Scientist: How does an antibody grip a surface where aromatic and aliphatic side chains lie among amides and charges? That is the problem posed by this site on a bacterial DUF2493 domain-containing protein.

Target: MKVIIAGSRTIADYNIVKNAIKQSGWLDEITIIVSGGARGVDQLALKFAEDYNITTTVFHPDWKKYRKGAGYKRNVEMANYGDRLIAIQRNFSKGTDHMIETMLKMNKKVFLNQFVWF

Starting Fv: VH: QVQLVQSGAEVKKPGASVKVSCKASGYTFTDSPINWVRQATGQGLEWMGGMYIDDGITGYAQKFQGRVTMTTNTAISTAYMELSSLRSEDTAVYYCVREDLLIVYYKNYYRLDPWGQGTLVTVSS VL: QSVLTQPPSASGTPGQRVTISCSGSSSISDKVGVSWYQQLPGTAPKLLIYSNNNRPSGVPDRFSGSKSGTSASLAIGGLQSEDEADYYCAALDMSGKPRRVFGGGTRLTVL

Computed backbone of the complex, before any changes:
Amino acid sequence: MKVIIAGSRTIADYNIVKNAIKQSGWLDEITIIVSGGARGVDQLALKFAEDYNITTTVFHPDWKKYRKGAGYKRNVEMANYGDRLIAIQRNFSKGTDHMIETMLKMNKKVFLNQFVWF
Amino acid sequence: QVQLVQSGAEVKKPGASVKVSCKASGYTFTDSPINWVRQATGQGLEWMGGMYIDDGITGYAQKFQGRVTMTTNTAISTAYMELSSLRSEDTAVYYCVREDLLIVYYKNYYRLDPWGQGTLVTVSS
Amino acid sequence: QSVLTQPPSASGTPGQRVTISCSGSSSISDKVGVSWYQQLPGTAPKLLIYSNNNRPSGVPDRFSGSKSGTSASLAIGGLQSEDEADYYCAALDMSGKPRRVFGGGTRLTVL
Repeated sequence: MKVIIAGSRTIADYNIVKNAIKQSGWLDEITIIVSGGARGVDQLALKFAEDYNITTTVFHPDWKKYRKGAGYKRNVEMANYGDRLIAIQRNFSKGTDHMIETMLKMNKKVFLNQFVWF
Repeated sequence: QVQLVQSGAEVKKPGASVKVSCKASGYTFTDSPINWVRQATGQGLEWMGGMYIDDGITGYAQKFQGRVTMTTNTAISTAYMELSSLRSEDTAVYYCVREDLLIVYYKNYYRLDPWGQGTLVTVSS
Repeated sequence: QSVLTQPPSASGTPGQRVTISCSGSSSISDKVGVSWYQQLPGTAPKLLIYSNNNRPSGVPDRFSGSKSGTSASLAIGGLQSEDEADYYCAALDMSGKPRRVFGGGTRLTVL
């Protein structure tokens, strides 16, 4: 099962990402972790894959071709490739909203941990 | 039958600390944050702080920063609020409440439900 | 200084319709909107309305909510003596770090 792990660039705590993967109940079914390569959740997902010896596929935005919309185009490419999404969102981050919306429009399962910090 | 049940009333002297418990049942305790809200006699509701339980992320209102500590024991589905250096103006009913907050493109809400029954803390003179 | 402003009191007679206002600033989140809580004397608050106008199961349909701009309103139709309570609005203030805020409360008297 190819699982996209995406979320806010402002999340730096590895335990938040580890907890979300465990809480999804999908850990034993993951064969590939799919990441957008950005800082925050995306990089922590790659660290998790390294620590757990899981194959990764990374989708970088094509800034040369798409400029401002490259992040959203990358999210669509990931959604086409991956089977499910684990999303970890802080304070309504728009990139995470787009990733979630894209997966749900394709009828693909999403597990969401959301934080509106105090 | 989602329920929050709080510990009993307390009488304290100025300068003491109080620790109020809040036991959850009827839902998965770690799935939702717990907030603490107090109400002095004849006054309005005052938000004190909250905690994302599974991650241990806390936040406190500025007024209580340095005096309040929020903790949990997940094995018994119980949240705690401890307030130190008590003063007479801390005399109030203290409520725990489950926060249910979601903001995604297709579903948005913020609601506090259920509330505990409240715990009266009296700081004696 | 409350971010959400409510009138301190309201009154009506049985069978009438009463409204309670809750005025906020532009920093109040429009996405989640306003929630309303009823507090009967000597009891904990109870959720009445969330997301401006949604009624949870078990709340009578004579309770309704609305929002226009930065002002929200709770309406109670067919007023009954058991509606005598304090009413609070609540919201998220997004002017910096998200803050959970309550209005000052409105004491409703049924005459």

Colleague: It has to cover the greasy patches while leaving polar groups with partners or water. Every structure and outcome here comes from computation, with no measurement behind it. Numbering runs sequentially along each chain, and antibody residues carry VH or VL.

Initially, CDR-H2 lies against target Phe115 to Phe118, CDR-H3 reaches target Glu101 and Leu104, and VL meets target Phe92 and Asp97. Each round alters the best design so far, the template.

Scientist: What does VH p.Asp54Asn do in CDR-H2?

Colleague: It outperforms the starting design in silico and becomes the template. VH Asp54 hydrogen-bonds to target Gln23; asparagine keeps that bond and also packs against the glutamine. A neutral amide may be cheaper to bury there than a carboxylate. Contacts shift elsewhere too: VH Ile103 trades target Phe92 and Gln114 for Leu112, and VH Tyr106 gains target Glu101.

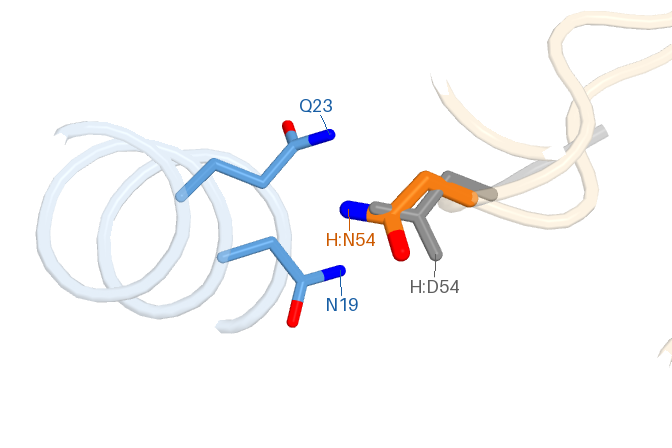
VH p.Asp54Asn beside target Asn19 and Gln23, with the old side chain gray, the new one orange and target residues blue. These views use one predicted model apiece and draw its polar contacts as dashes; some don't hold up in repeat predictions, and the text doesn't count them.

Scientist: And VH p.Asp31Asn, p.Asp55Asn and p.Asp100Leu together?

Colleague: That variant underperforms the template by a wide margin in silico, and no reliable pose emerges. In the template, VH Asp31 grazes target Gln23, VH Asp55 hydrogen-bonds to target Asn19 and packs against Phe115, and VH Asp100 has no consistent target contact. With all three charges removed at once, no single mutation can be blamed.

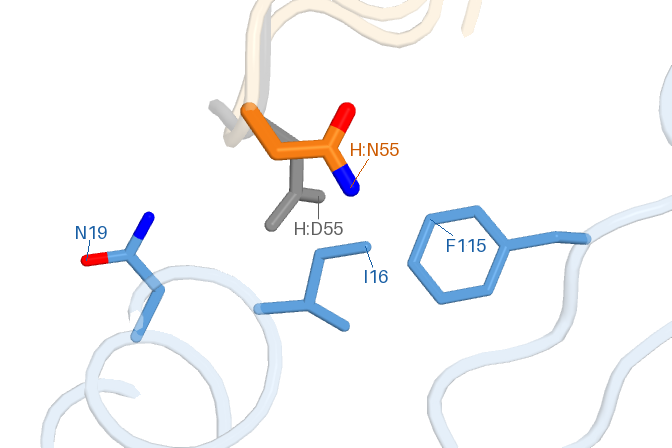
VH p.Asp55Asn with target Ile16, Asn19 and Phe115.

Scientist: What about VH p.Asp55His alone?

Colleague: In silico, it underperforms. Histidine still lies against target Phe115, but its hydrogen bond goes to target Asn113 instead of Asn19. The short carboxylate reaching that helix seems the better arrangement.

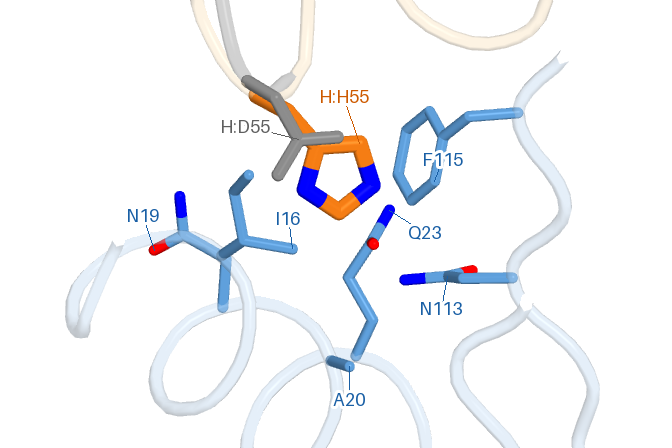
VH p.Asp55His among target Asn19, Asn113, Phe115 and their neighbors.

Scientist: How does VH p.Asp31Leu fare in CDR-H1?

Colleague: It comes out level with the template in silico, so it is not kept. Leucine packs against target Gln23, which aspartate only brushes, while VL Lys97 loses contact with target Phe118. Hydrocarbon beside that polar amide apparently brings no net gain.

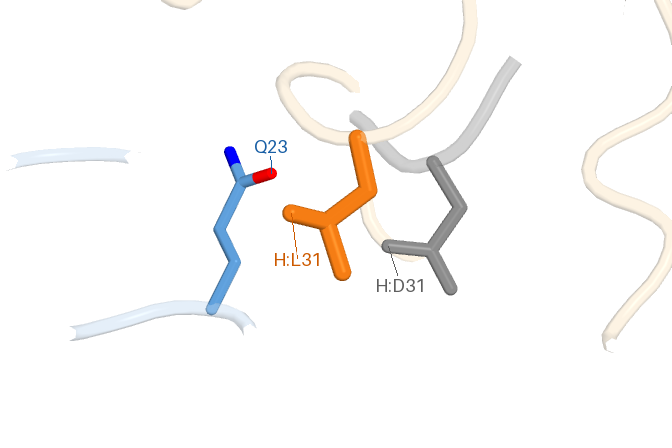
VH p.Asp31Leu next to target Gln23.

Scientist: And VH p.Asn35Trp, in the same CDR?

Colleague: The in silico result is essentially unchanged, and the template stays. Asparagine skims target Trp117, whereas tryptophan rests against target Phe118. Meanwhile VH Asn54 loses its hydrogen bond to target Gln23, and VH Ile103 leaves target Leu112. Those losses may cancel the new aromatic contact.

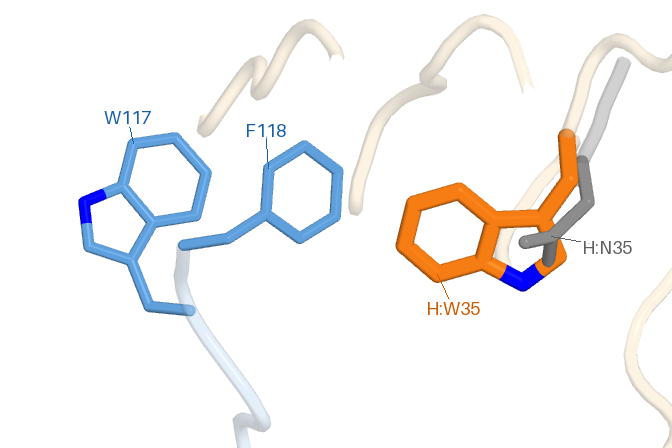
VH p.Asn35Trp with target Trp117 and Phe118.

Scientist: What happens with VH p.Gly50Tyr and p.Tyr52Ile, plus VL p.Lys31Asn?

Colleague: The combination underperforms badly in silico and cannot be placed with confidence. In the template, VH Tyr52 packs against target Phe115 and Trp117 and hydrogen-bonds to the backbone of Val116. VL Lys31, in CDR-L1, lies on target Phe92 and forms a salt bridge with Asp97. The replacements lack that hydroxyl and that charge, and a large ring arrives where VH Gly50 just reaches target Trp117. Any of these could be responsible.

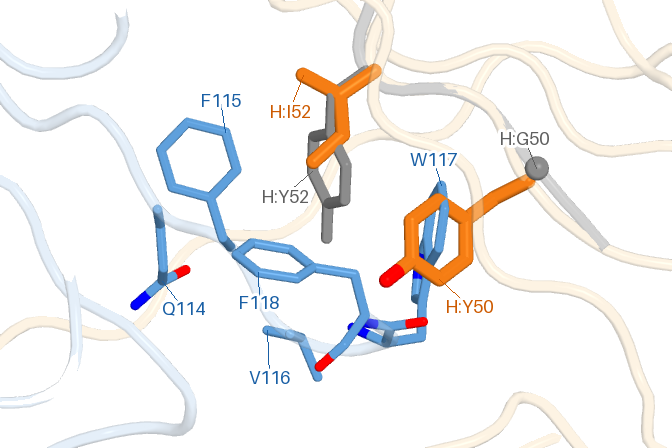
VH p.Tyr52Ile and p.Gly50Tyr, laid onto the template's pose, with target Gln114 through Phe118.

Scientist: Take VH p.Asp55Tyr and p.Gly59Ala with VL p.Pro98Leu.

Colleague: These underperform severely in silico, leaving no trustworthy pose. Tyrosine replaces the carboxylate that bonds to target Asn19, alanine adds a methyl near target Trp117, and leucine replaces the rigid CDR-L3 proline that sits against target Val116. Crowding or altered loop shape is plausible, but the effects cannot be separated.

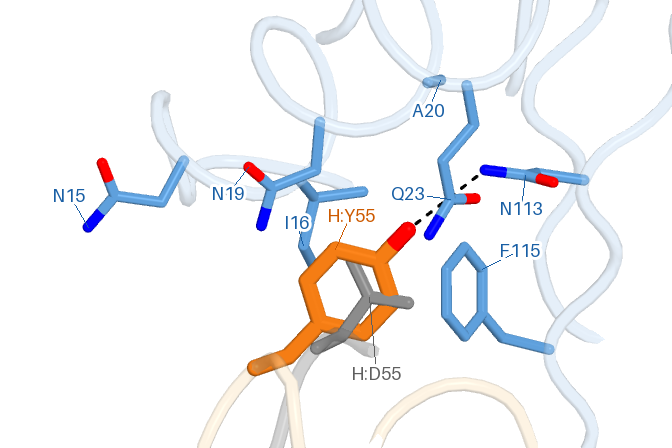
VH p.Asp55Tyr near target Ile16, Asn19, Gln23 and Phe115.

Scientist: How about VH p.Asn54Ser, p.Tyr106His and p.Asn108Asp?

Colleague: This set underperforms in silico. Serine only grazes target Asn19 and Gln23, giving up the asparagine's hydrogen bond. In CDR-H3, VH Tyr106 covers target Glu101, Leu104 and Lys105 and bonds to the Lys105 backbone, while histidine holds no lasting contact. Nor does VH Asp108, where asparagine brushes target Phe92 and Gln114. VH Tyr105 gains target Leu104, seemingly too little to offset the combined losses.

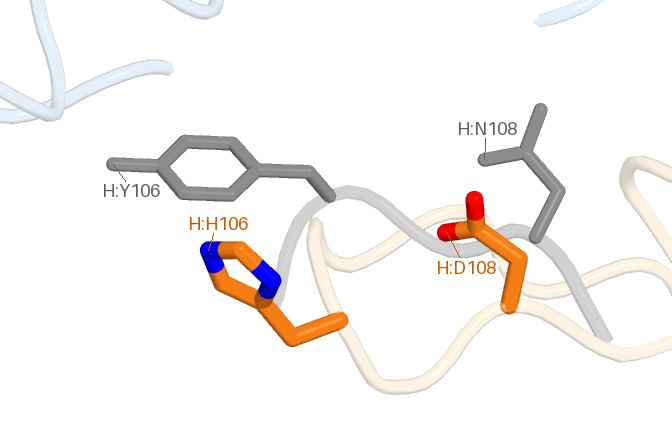
VH p.Tyr106His and p.Asn108Asp, with the old binder laid onto the new pose and no target residue near enough to draw.

Scientist: What comes of VH p.Pro33Tyr, p.Met51Phe and p.Leu101Gln?

Colleague: They underperform heavily in silico, with no dependable model of the complex. In the template, VH Pro33 packs against target Trp117, VH Met51 lies at its fringe, and VH Leu101 meets target Gln114. The added rings might crowd the tryptophan, or glutamine might pack less well than leucine; this round cannot tell us which.

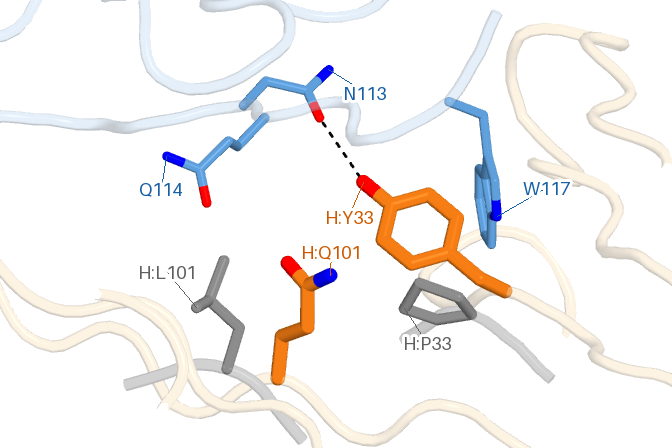
VH p.Pro33Tyr and p.Leu101Gln with target Asn113, Gln114 and Trp117.

Scientist: And VH p.Tyr52Val by itself?

Colleague: It greatly underperforms in silico, and the pose becomes uncertain. Valine is hydrophobic, but probably too short to span target Phe115 and Trp117, and its side chain cannot hydrogen-bond to the target Val116 backbone. Here the loss traces to a single position.

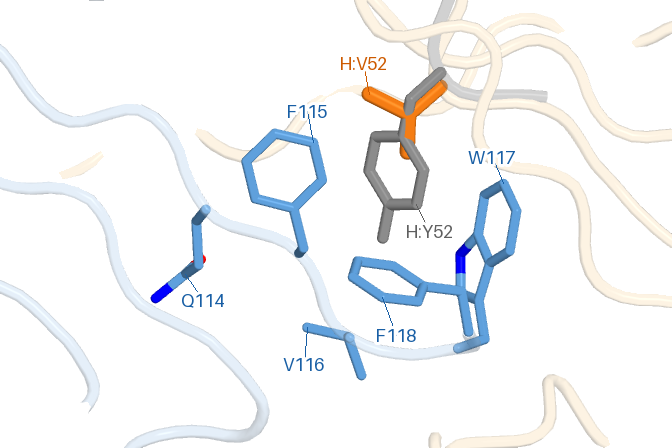
VH p.Tyr52Val, laid onto the template's pose, beside target Phe115, Val116 and Trp117.

Scientist: What of VH p.Tyr52Ile with p.Asp55Asn and p.Gly59Ala?

Colleague: Again the variant drastically underperforms in silico and has no convincing pose. Like valine, isoleucine lacks the ring and hydroxyl, which could be enough. The changes beside target Asn19 and Trp117 may contribute, but neither is tested alone.

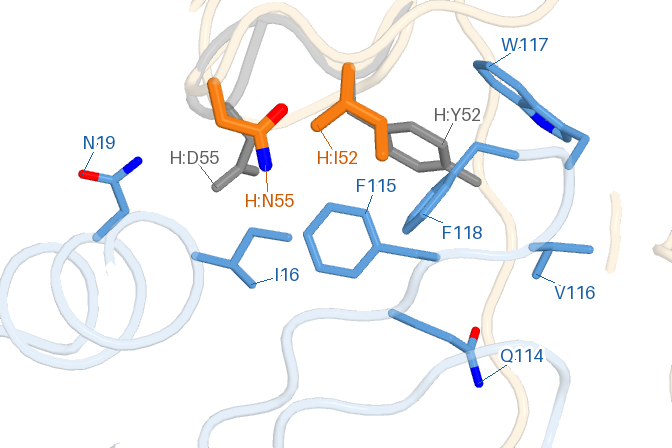
VH p.Tyr52Ile and p.Asp55Asn, laid onto the template's pose, with target Ile16, Asn19 and Gln114 through Phe118.

Scientist: In CDR-H3, what does VH p.Ile103Thr do?

Colleague: It roughly matches the template in silico and is not carried forward. Isoleucine packs against target Leu112; the smaller, more polar threonine only skims target Val110 and Leu112. VH Asp55 picks up target Ile16. The isoleucine's contact looks dispensable in this template.

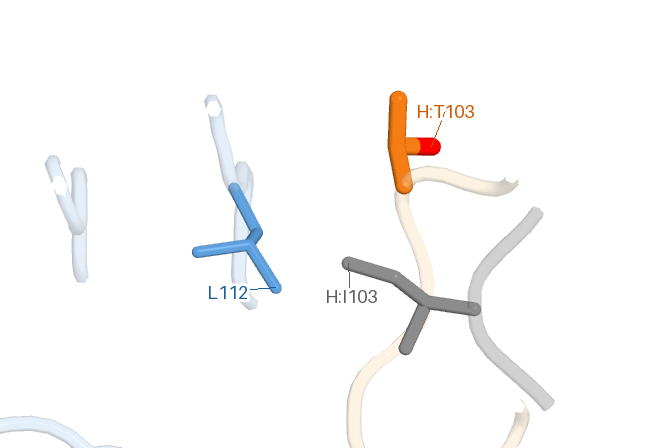
VH p.Ile103Thr, with the old binder laid onto the new pose, beside target Leu112.

Scientist: And VH p.Gly50Glu in CDR-H2?

Colleague: Glutamate underperforms glycine in silico. It packs against target Trp117, which glycine hardly reaches, and VL Lys97 loses target Phe118. Burying a charge beside an indole is probably costly, and the position may simply lack room, which would also fit the earlier tyrosine variant.

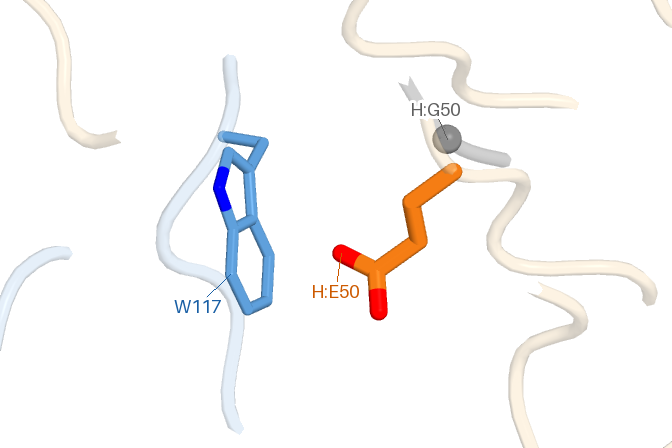
VH p.Gly50Glu against target Trp117.

Scientist: How does VH p.Tyr52His compare?

Colleague: It underperforms sharply in silico, with no credible placement on the target. Histidine is aromatic and can hydrogen-bond, yet like valine it fails to replace tyrosine. The likely requirement is the larger ring against target Phe115 and Trp117, together with a hydroxyl that reaches the Val116 backbone.

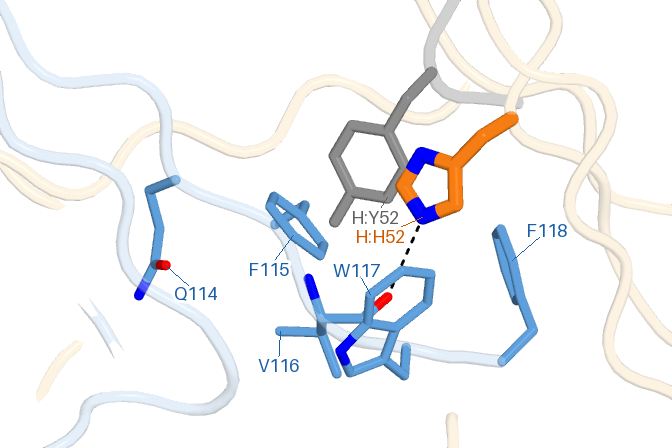
VH p.Tyr52His with target Gln114 through Phe118.

Scientist: What about VH p.Asp31Asn and p.Asn108Leu with VL p.Lys31Arg?

Colleague: This variant outperforms the template by a wide margin in silico and replaces it. VH Asn31 hydrogen-bonds to target Gln23, which aspartate only grazes, and the VH Thr30 backbone joins in. VH Leu108 packs against target Ile100, where asparagine made only glancing contacts with Phe92 and Gln114. VL Arg31 preserves the lysine's packing on target Phe92 and salt bridge to Asp97.

VH Ile103 also moves from target Leu112 to Leu104, and VH Leu101 takes over Leu112, while VL Leu92 and VL Lys97 lose target Val116 and Phe118, respectively. Amide pairing and hydrophobic burial could both help, but no mutation earns the credit alone. VH p.Asp31Asn also appears in an earlier combination that underperforms, so context matters.

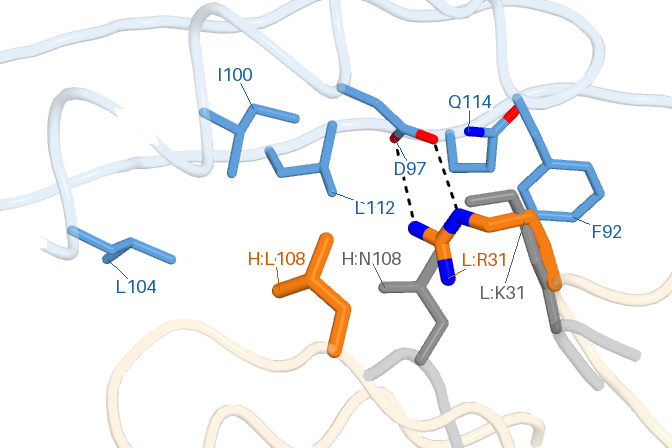
VL p.Lys31Arg and VH p.Asn108Leu with target Phe92, Asp97, Ile100, Leu104, Leu112 and Gln114.

Scientist: Which design is best overall?

Colleague: That one, carrying VH p.Asp31Asn, p.Asp54Asn and p.Asn108Leu with VL p.Lys31Arg. It far outperforms the starting design in silico, and its interface is predicted with confidence.

Final Fv: VH: QVQLVQSGAEVKKPGASVKVSCKASGYTFTNSPINWVRQATGQGLEWMGGMYINDGITGYAQKFQGRVTMTTNTAISTAYMELSSLRSEDTAVYYCVREDLLIVYYKLYYRLDPWGQGTLVTVSS VL: QSVLTQPPSASGTPGQRVTISCSGSSSISDRVGVSWYQQLPGTAPKLLIYSNNNRPSGVPDRFSGSKSGTSASLAIGGLQSEDEADYYCAALDMSGKPRRVFGGGTRLTVL

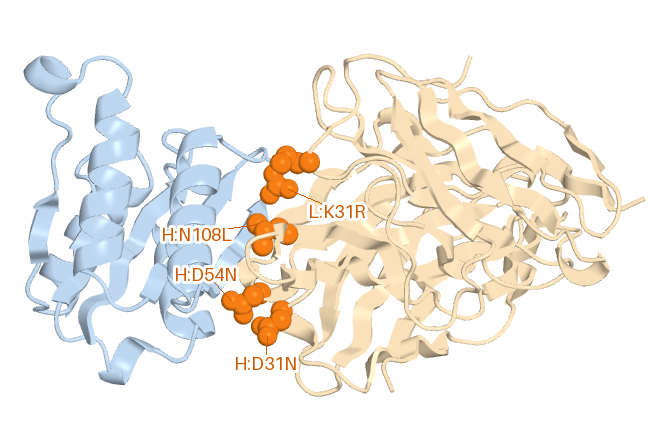
The whole final complex, with the target pale blue, the binder pale orange and side chains that differ from the start as orange spheres.

Scientist: So what does this target want from a binder?

Colleague: The predictions most clearly favor tyrosine at VH 52, against target Phe115 and Trp117 and bonded to the Val116 backbone. They favor aspartate at VH 55 for target Asn19 and a neutral amide at VH 54 for target Gln23.

With support only from combined mutations, they also favor asparagine at VH 31, leucine at VH 108 against target Ile100, tyrosine at VH 106 along the target's helix, and a long cationic side chain at VL 31 for target Phe92 and Asp97.

They argue against smaller residues at VH 52, histidine at VH 55, and charge or possibly bulk at VH 50. Extra packing alone, as with leucine at VH 31 or tryptophan at VH 35, brings no predicted gain.